The target is a Crp/Fnr family transcriptional regulator from Alphaproteobacteria.

Target sequence: MSLNKAVETMMETPIFAGVDPKRLRLLAFMGESLTYRAGELLFKQGDEGDSAFVTLSGTASVLIDIGGEKREVAEIGPKQVFGEMAVLCDIPRTAAIGAKTDLEVLRIDRESFLKLLKEFPEVSLQVMRFLATRLEQTTRNLGDAQARIKTLESA

Starting minibinder: MSEREWRRREKRRLRRAMRILVRINKLTFEQLGRLFELVGDNVKDNKELQDQYDEIADVVTDTLHEVIDIVEEDDESDD

Folding the sequences together gives this model.
């Protein structure tokens, strides 16, 4: 994918709203464009993570090991960022990511991603809002599991 | 497999899932804490950004209290 097309995709990616196109061009130029065939893994749950990714084309699967089986819990389409959690807190990957279709991504290393967050508070606030939404959903799932256990105990 | 045995296995599965979800929540709270620290000084002089920062902080705080309530209630029902 050409540099111009990568920049256009990033400009349409909500997390980069408000970032100057020249800065996005530099980020795209310094980033690493990677391609994956359908069925390939980008990384495994538990891997060390030193980069975030922007989906340029195709679809990825978020896979979590539940009961010894990998289970798709989400899809990631074009114009989305993923892998940011490991970068933000220097923690292992919280899920595996696999290519559901042929997939093209831009890899952004930790240092470049963190610099972007410091330079553009609006980007950081979008990341924070995304994480808060995920937190609310995970908490709802926690509450649902607790309610289900109580139902099984009273039966 | 009897219905009683199935219920016991299902409860164990759900309790394991709950432990995983709590761990995910703890990590996400930590990430948000790092971001609140990173951003806090950068939004002080912009009311619109400060308002967004505060709104997100409120959501996160409310969610933390909810998680704590769920965990404490579950602990009280287990020995």
């Amino acid at each position: 994918m050409s540099l111009n097309k990568a920049v256009e995709t990033m400009m349409e990616t909500p997390i980069f709203a408000g970032v100057d196109p020249k800065r996005l061009r530099l980020l795209a130029f310094m980033g690493e464009s990677l391609t994956y065939r359908a069925g390939e893994l980008l990384f495994k749950q538990g891997d060390e993570g030193d980069s975030a990714f922007v989906t340029l084309s195709g679809t990825a699967s978020v896979l979590i090991d539940i009961g010894g089986e990998k289970r798709e819990v989400a899809e990631i389409g074009p114009k989305q960022v993923f892998g940011e959690m490991a970068v933000l807190c220097d923690i292992p990957r919280t899920a595996a990511i696999g290519a559901k279709t042929d997939l093209e991504v831009l890899r952004i290393d930790r240092e470049s991603f963190l610099k972007l967050l410091k330079e553009f508070p609006e980007v950081s606030l979008q990341v924070m809002r995304f994480l808060a939404t995920r937190l609310e959903q995970t908490t709802r799932n926690l509450g649902d599991a607790q309610a289900r256990i109580k139902t099984l105990e009273s039966a | 497999m009897s219905e009683r045995e199935w219920r016991r296995r299902e409860k164990r599965r759900l309790r394991r899932a709950m432990r995983i979800l709590v761990r995910i929540n703890k990590l996400t709270f930590e990430q948000l804490g790092r971001l609140f620290e990173l951003v806090g000084d950068n939004v002080k002089d912009n009311k619109e950004l400060q308002d967004q920062y505060d709104e997100i902080a409120d959501v996160v705080t409310d969610t933390l209290h909810e998680v704590i309530d769920i965990v404490e209630e579950d602990d009280e029902s287990d020995d």

All the structures and binding outcomes here are computed predictions, and none has been measured.

The W6F/K11H variant is predicted to associate with the target about as readily as the starting design. Both positions are early in the binder's first helix. Trp6 rests against the target's Leu152, which the smaller Phe no longer holds. Lys11 lies along the target's Ile149, Leu152 and Glu153, whereas His keeps only Glu153 and hydrogen-bonds to it. Some nonpolar contact seems dispensable at this end, and the starting design stays.

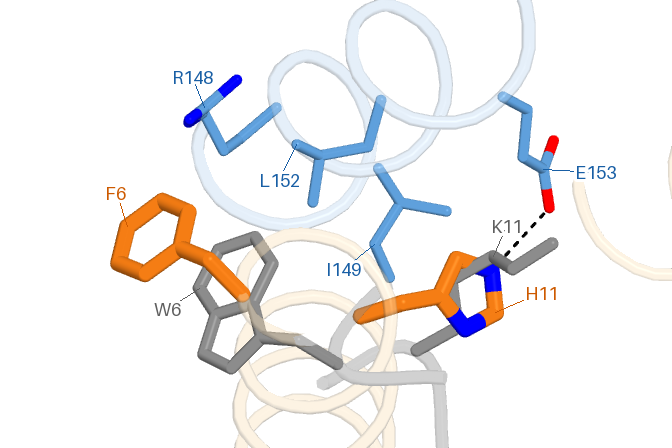
K11H and W6F beside the target's Arg148, Ile149, Leu152 and Glu153, with old side chains in gray, new ones in orange and target residues in blue. Dashes in these pictures mark polar contacts in a single prediction; a bond that most other predictions lack is treated as absent in the text.

Together, E30M, E55R and E73K leave predicted affinity about where it was. In the binder's second helix, Glu55 and Glu73 form salt bridges with the target's Arg129 and Lys150, and reversing their charges removes both. Met30, like the Glu before it, only grazes the target's Cys89. The bridges may count for little because water competes well for exposed charges. Nothing is kept.

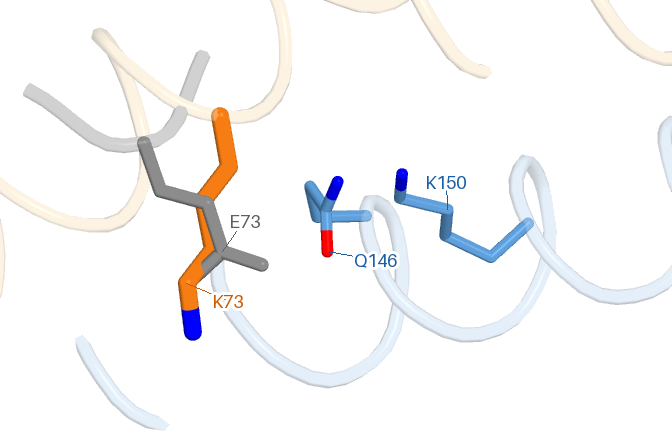
E73K with the target's Gln146 and Lys150.

Carrying W6V and L21M, the modelled complex appears as stable as the starting one. Val6 gives up the target's Leu152, just as Phe did. Further along the first helix, Met21 takes over Leu's contacts with the target's Thr138, Asn141 and Leu142, as suits a flexible nonpolar side chain of similar size. The starting design remains the best so far.

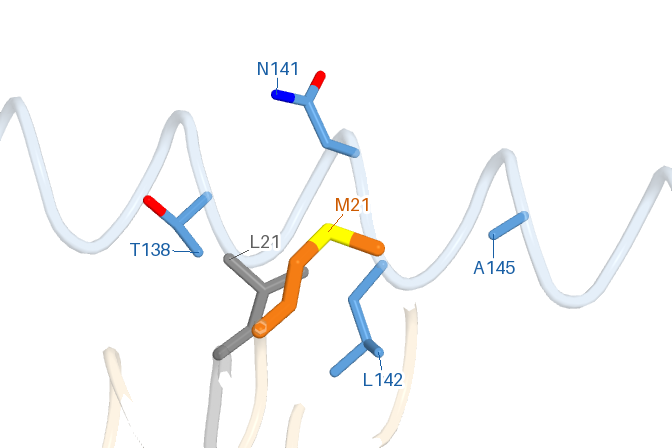
L21M with the target's Thr138, Asn141, Leu142 and Ala145.

The V39I/N42I variant is expected to bind about as readily as the starting design. Near the end of the binder's first helix, Ile39 keeps Val's contacts with the target's Ser124 and Met128 and adds Leu125. Ile42 keeps Asn's contact with the target's Pro121 and adds Lys118. The extra packing brings no clear gain, so the pair is not adopted.

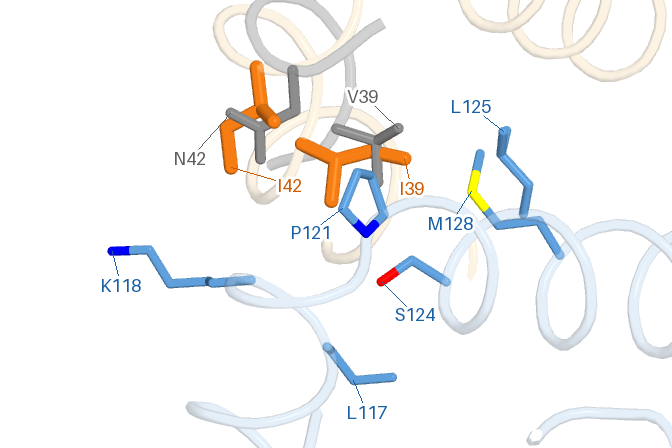
V39I and N42I with the target's Leu117, Lys118, Pro121, Ser124, Leu125 and Met128.

The R7V, Q31D and V67S mutations together spare predicted affinity. Binder position 7 trades the target's Ala155 for Leu152, and Ser67 only brushes the Thr139 that Val sat against. Gln31 touches the target's Met85 and Cys89, while Asp there also meets Leu88 and Leu131 but puts a negative charge near Glu84. Gains and losses may be cancelling, and the starting design stays.

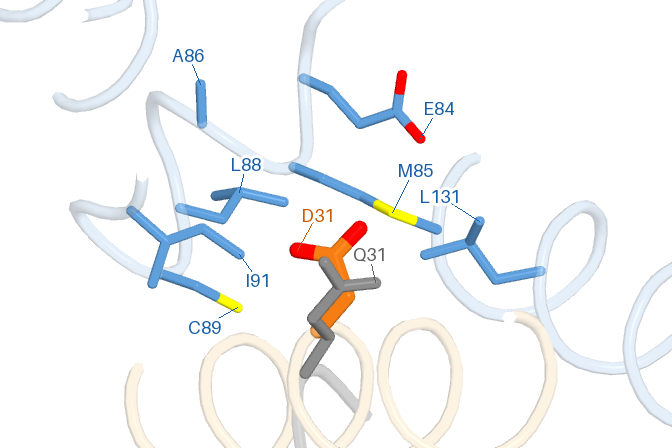
Q31D with the target's Glu84, Met85, Ala86, Leu88, Cys89, Ile91 and Leu131.

With L21F and Q52K, the computed complex looks about as stable as the starting one. Phe21 meets the same target residues as Leu (Thr138, Asn141 and Leu142), so this site apparently has room for a ring. In the second helix, Gln52 touches the target's Leu125 and hydrogen-bonds to Arg129, and Lys exchanges both for a salt bridge to Glu122. Neither mutation is carried forward.

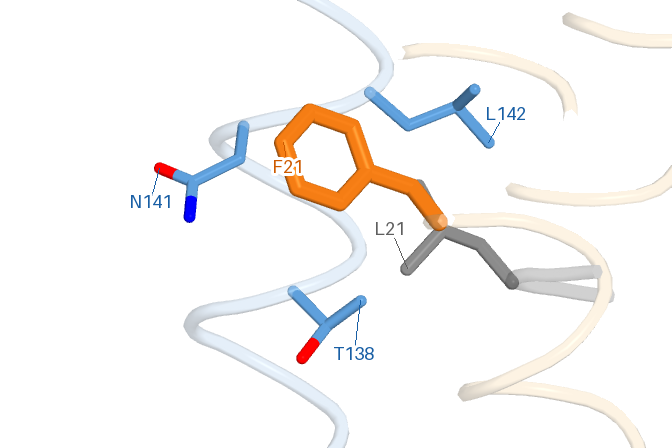
L21F with the target's Thr138, Asn141 and Leu142.

The E30D/V39S variant is predicted to associate as readily as the starting design. Asp30 stays at the fringe of the target's Cys89. Small, polar Ser39 largely withdraws from the target's Ser124 and Met128, while the binder's Tyr53 gains a hydrogen bond to the backbone of the target's Pro121. That bond might offset the lost packing, and the best design so far is unchanged.

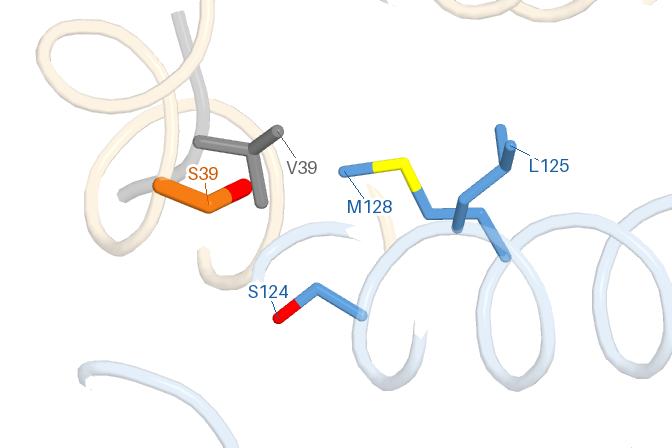
V39S with the target's Ser124, Leu125 and Met128.

The T28Y, V43P and I56Q mutations together severely compromise predicted affinity and are dropped. The variant cannot be placed reliably on the target, so only the old contacts offer clues. The binder's Thr28 sits against the target's Leu131 and Leu135, where Tyr may be too bulky. Ile56 covers the target's Met128 and Arg129, and Gln would make that spot polar. Val43 hardly reaches the target, but Pro could distort the end of the first helix. Any of these could be responsible.

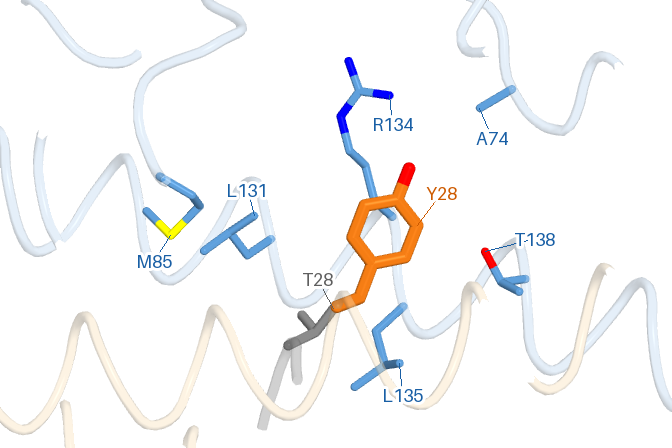
T28Y with the target's Ala74, Met85, Leu131, Arg134, Leu135 and Thr138.

Carrying Q31A and F36W, the modelled complex appears more stable than the starting one, making this the best design so far. Where Gln31 touched the target's Met85 and Cys89, Ala touches Met85 and Leu88. Trp36 lies on the target's Met128, as Phe did, though the binder's Val39 loses that contact. The binder's Leu27 and Glu30 now settle against the target's Thr94 and Cys89. A small, helix-friendly Ala may let the first helix sit closer to this nonpolar patch, but Trp's share cannot be separated out. Both mutations are carried forward.

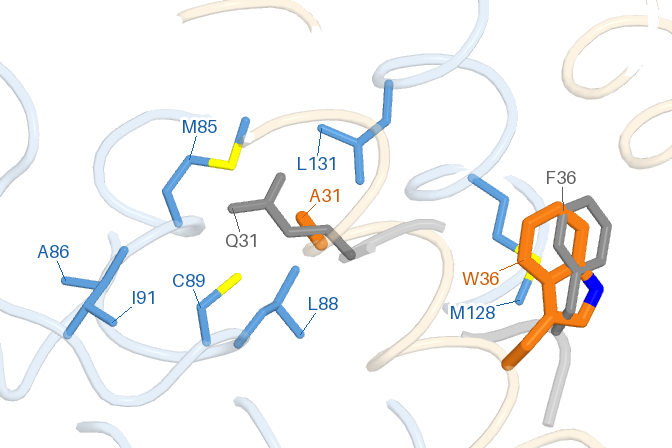
Q31A and F36W with the target's Met85, Ala86, Leu88, Cys89, Ile91, Met128 and Leu131.

The L14F/L35K variant is predicted to associate far less readily than the best design so far. Phe14 keeps Leu's contacts with the target's Ala145, Arg148 and Ile149 and adds Leu152. The binder's Leu35 nestles among the target's Leu88, Leu117, Val127 and Met128, whereas Lys only skims Leu88 and Leu114. A charge is costly in such greasy surroundings, so L35K is the likelier cause, although it is not tested alone. Both are discarded.

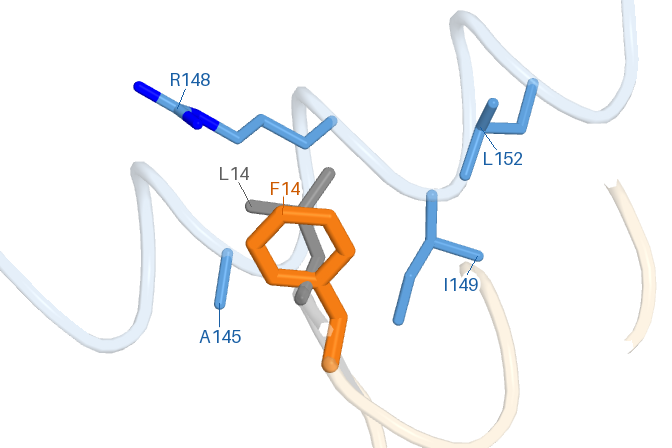
L14F with the target's Ala145, Arg148, Ile149 and Leu152.

The R15K and E30P mutations together reduce predicted affinity and are not kept. Lys15 still touches the target's Ile149 but lacks Arg's salt bridge to Glu153. Pro30 slips away from the target's Cys89, and the binder's nearby Ile24 and Thr28 lose the target's Thr138 and Leu131. Proline cannot donate a backbone hydrogen bond, so it may disturb the middle of the first helix in a way that Met and Asp at this position would not.

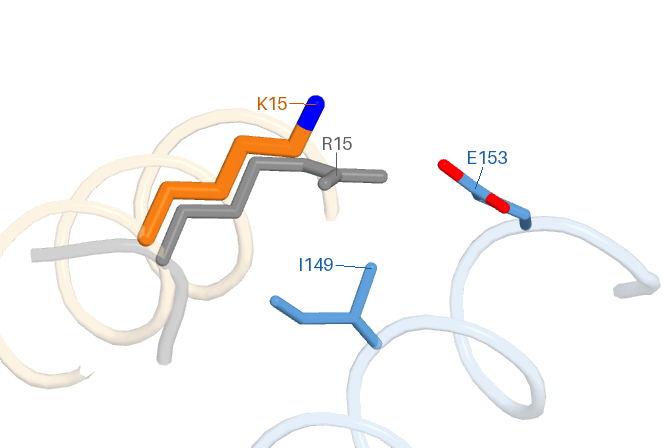
R15K with the target's Ile149 and Glu153.

With N25D, V39I and L64Y, the computed complex appears more stable than the best design so far and takes its place. The binder's Asn25 hydrogen-bonds to the target's Thr139, while Asp bonds to both Thr138 and Thr139 and still touches Leu135. A carboxylate is a good acceptor for these hydroxyls. Val39 touches only the target's Ser124 in this background, and Ile extends to Pro121, Leu125 and Met128. Position 64 has no lasting target contact as Leu or Tyr. Since V39I brought no gain alongside N42I, any benefit from it may depend on context. All three mutations go forward, with the credit unresolved.

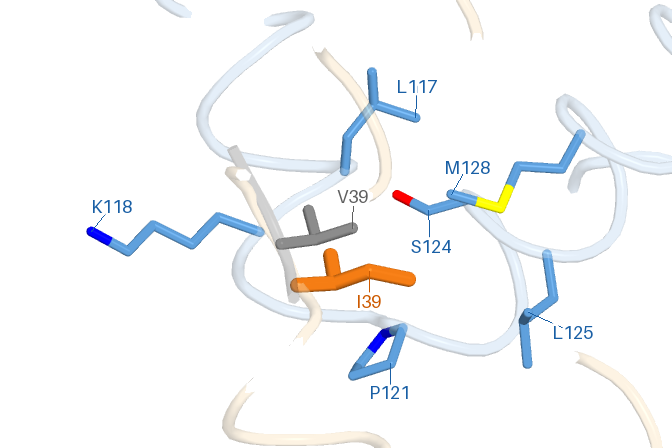
V39I with the target's Leu117, Lys118, Pro121, Ser124, Leu125 and Met128.

The L49K/Q50K/V67S variant is expected to bind less readily than the best design so far and is set aside. All three sites are in the second helix. Leu49 lies against the target's Glu122 and Leu125, and Lys retains only Glu122, through a salt bridge. Position 50 has no stable target contact either way, and Ser67 loosens Val's hold on the target's Thr139. V67S was tolerated in an earlier combination, so the loss may come from thinning the packing at both ends of this helix at once.

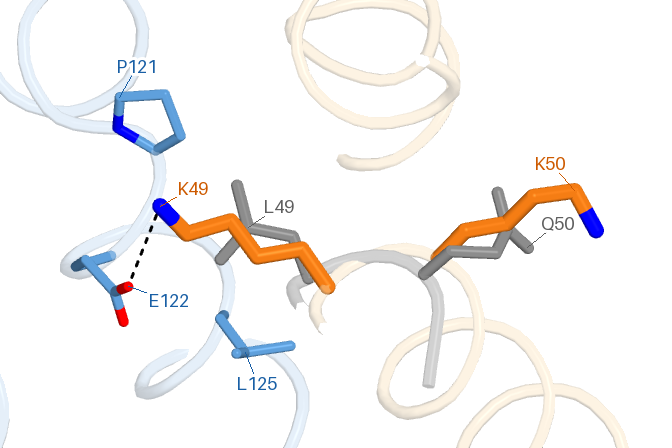
L49K and Q50K with the target's Pro121, Glu122 and Leu125.

The K11R and E55Y mutations leave predicted affinity essentially unchanged. The binder's Arg11 keeps Lys's contacts with the target's Ile149, Leu152 and Glu153 and adds a hydrogen bond to the Leu152 backbone. Tyr55 gives up Glu's salt bridge to the target's Arg129, which again looks dispensable. Neither is adopted.

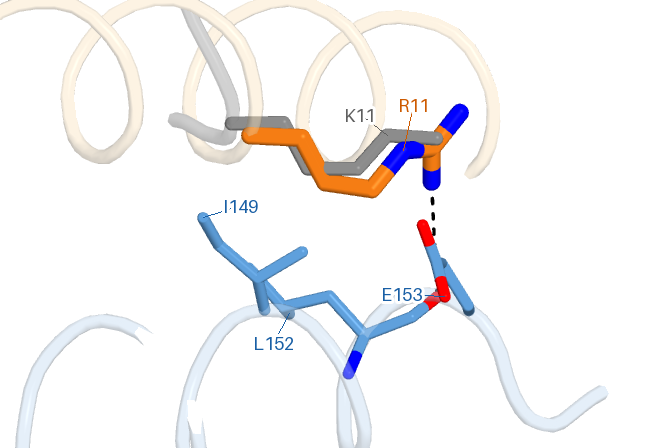
K11R with the target's Ile149, Leu152 and Glu153.

Carrying F29W and E66K, the modelled complex seems as stable as the best design so far. The binder's Trp29 meets the target's Leu135 just as Phe does. Lys66 touches the target's Thr139 just as Glu does, suggesting that this contact depends little on charge. The best design so far stays as it is.

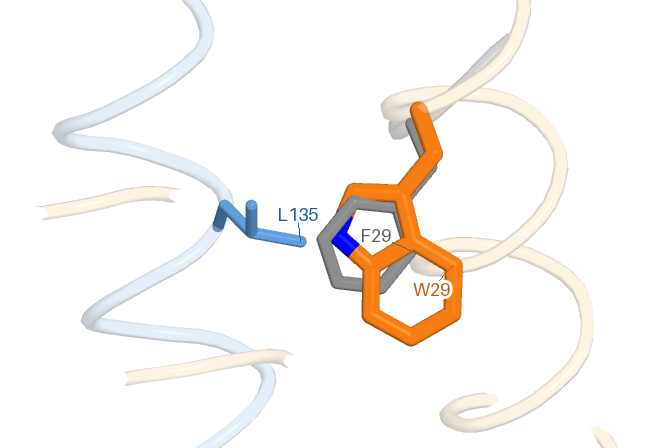
F29W with the target's Leu135.

The L21M/L49K variant is predicted to associate as readily as the best design so far, and is not kept. Met21 again preserves the contacts with the target's Thr138, Asn141 and Leu142. This time Lys49 forms its salt bridge to the target's Glu122 while still lying against Leu125, presumably using its hydrocarbon stem. L49K by itself is therefore an unlikely explanation for the earlier loss with Q50K and V67S.

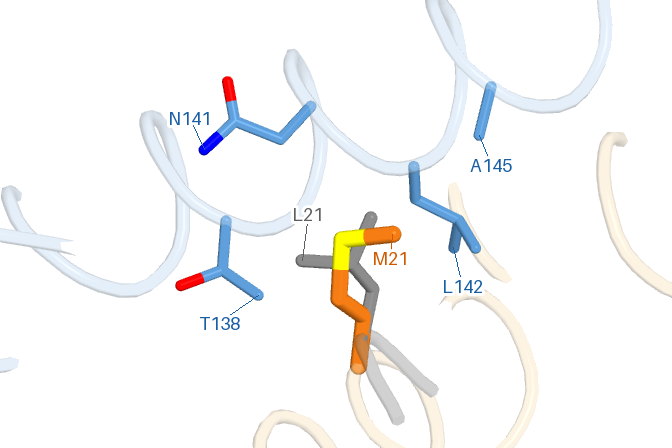
L21M with the target's Thr138, Asn141, Leu142 and Ala145.

Together, L14W, D25H and I70Q compromise predicted affinity. Trp14 keeps the target's Ala145 and Ile149 but swaps Arg148 for Arg71, and the binder's Lys11, Arg15 and Met18 each lose some packing, perhaps displaced by the large ring. His25 keeps the hydrogen bond to the target's Thr139 but not Thr138. Ile70 rests on the target's Leu142 and Gln146, with a backbone hydrogen bond to the latter, while Gln only brushes Gly143 and Gln146. Each change could contribute, and all are dropped.

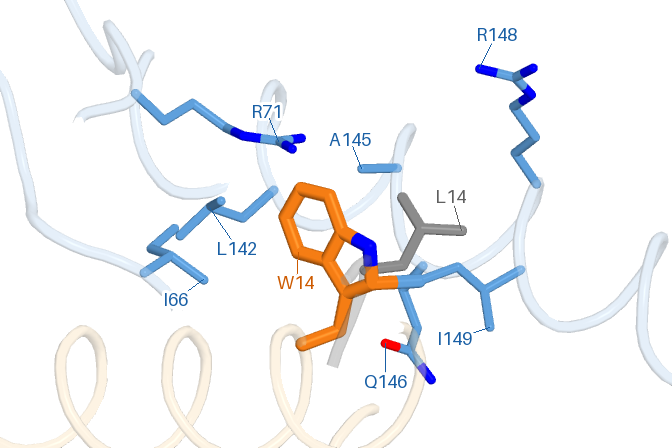
L14W with the target's Ile66, Arg71, Leu142, Ala145, Gln146, Arg148 and Ile149.

With R15H and V59G, the computed complex appears as stable as the best design so far, which is retained. His15 stays on the target's Ile149 without Arg's salt bridge to Glu153, and Gly59 gives up Val's contact with the target's Glu136. Losing that bridge is tolerated here, which points to Pro30 as the likelier problem in the R15K/E30P variant.

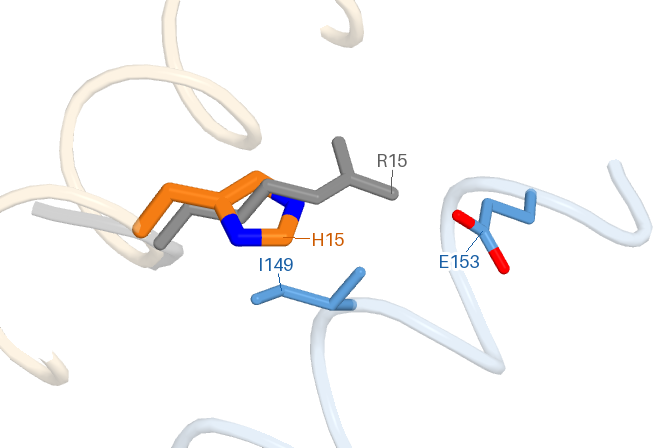
R15H with the target's Ile149 and Glu153.

The best design overall carries N25D, Q31A, F36W, V39I and L64Y. It is predicted to bind better than the starting design, with a confidently modelled interface.

Final sequence: MSEREWRRREKRRLRRAMRILVRIDKLTFEALGRLWELIGDNVKDNKELQDQYDEIADVVTDTYHEVIDIVEEDDESDD

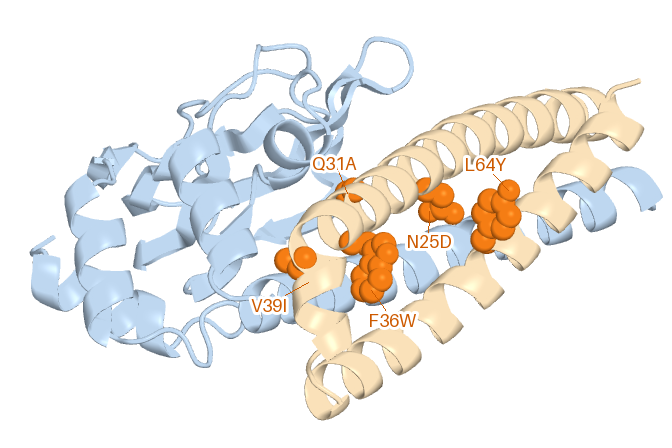
The whole final complex, with the target in pale blue, the binder in pale orange and the side chains that differ from the start as orange spheres.

The predictions favor a binder that covers the target's long helical surface from Pro121 to Glu153, plus the patch around Met85 and Leu88, mainly with nonpolar side chains. The center appears to matter most, where the binder's Thr28, Leu32, Leu35 and Ile56 meet the target's Leu88, Val127, Met128, Leu131 and Leu135. The best design adds a small Ala at 31, Trp at 36, Ile at 39 and an Asp at 25 that accepts hydrogen bonds from the target's Thr138 and Thr139. These arrive in groups, along with the non-contacting Tyr64, so their individual value is uncertain. Further along, Leu14 and Ile70 are worth keeping against the target's Ile149 and Leu142, while binder position 21 accepts Leu, Met or Phe.

The binder's Trp6 and the salt bridges from positions 15, 55 and 73 look negotiable. Judging from combined mutations, the predictions disfavor a charge at 35, proline at 30 or 43, large rings at 14 or 28, and polar replacements for Ile56 or Ile70.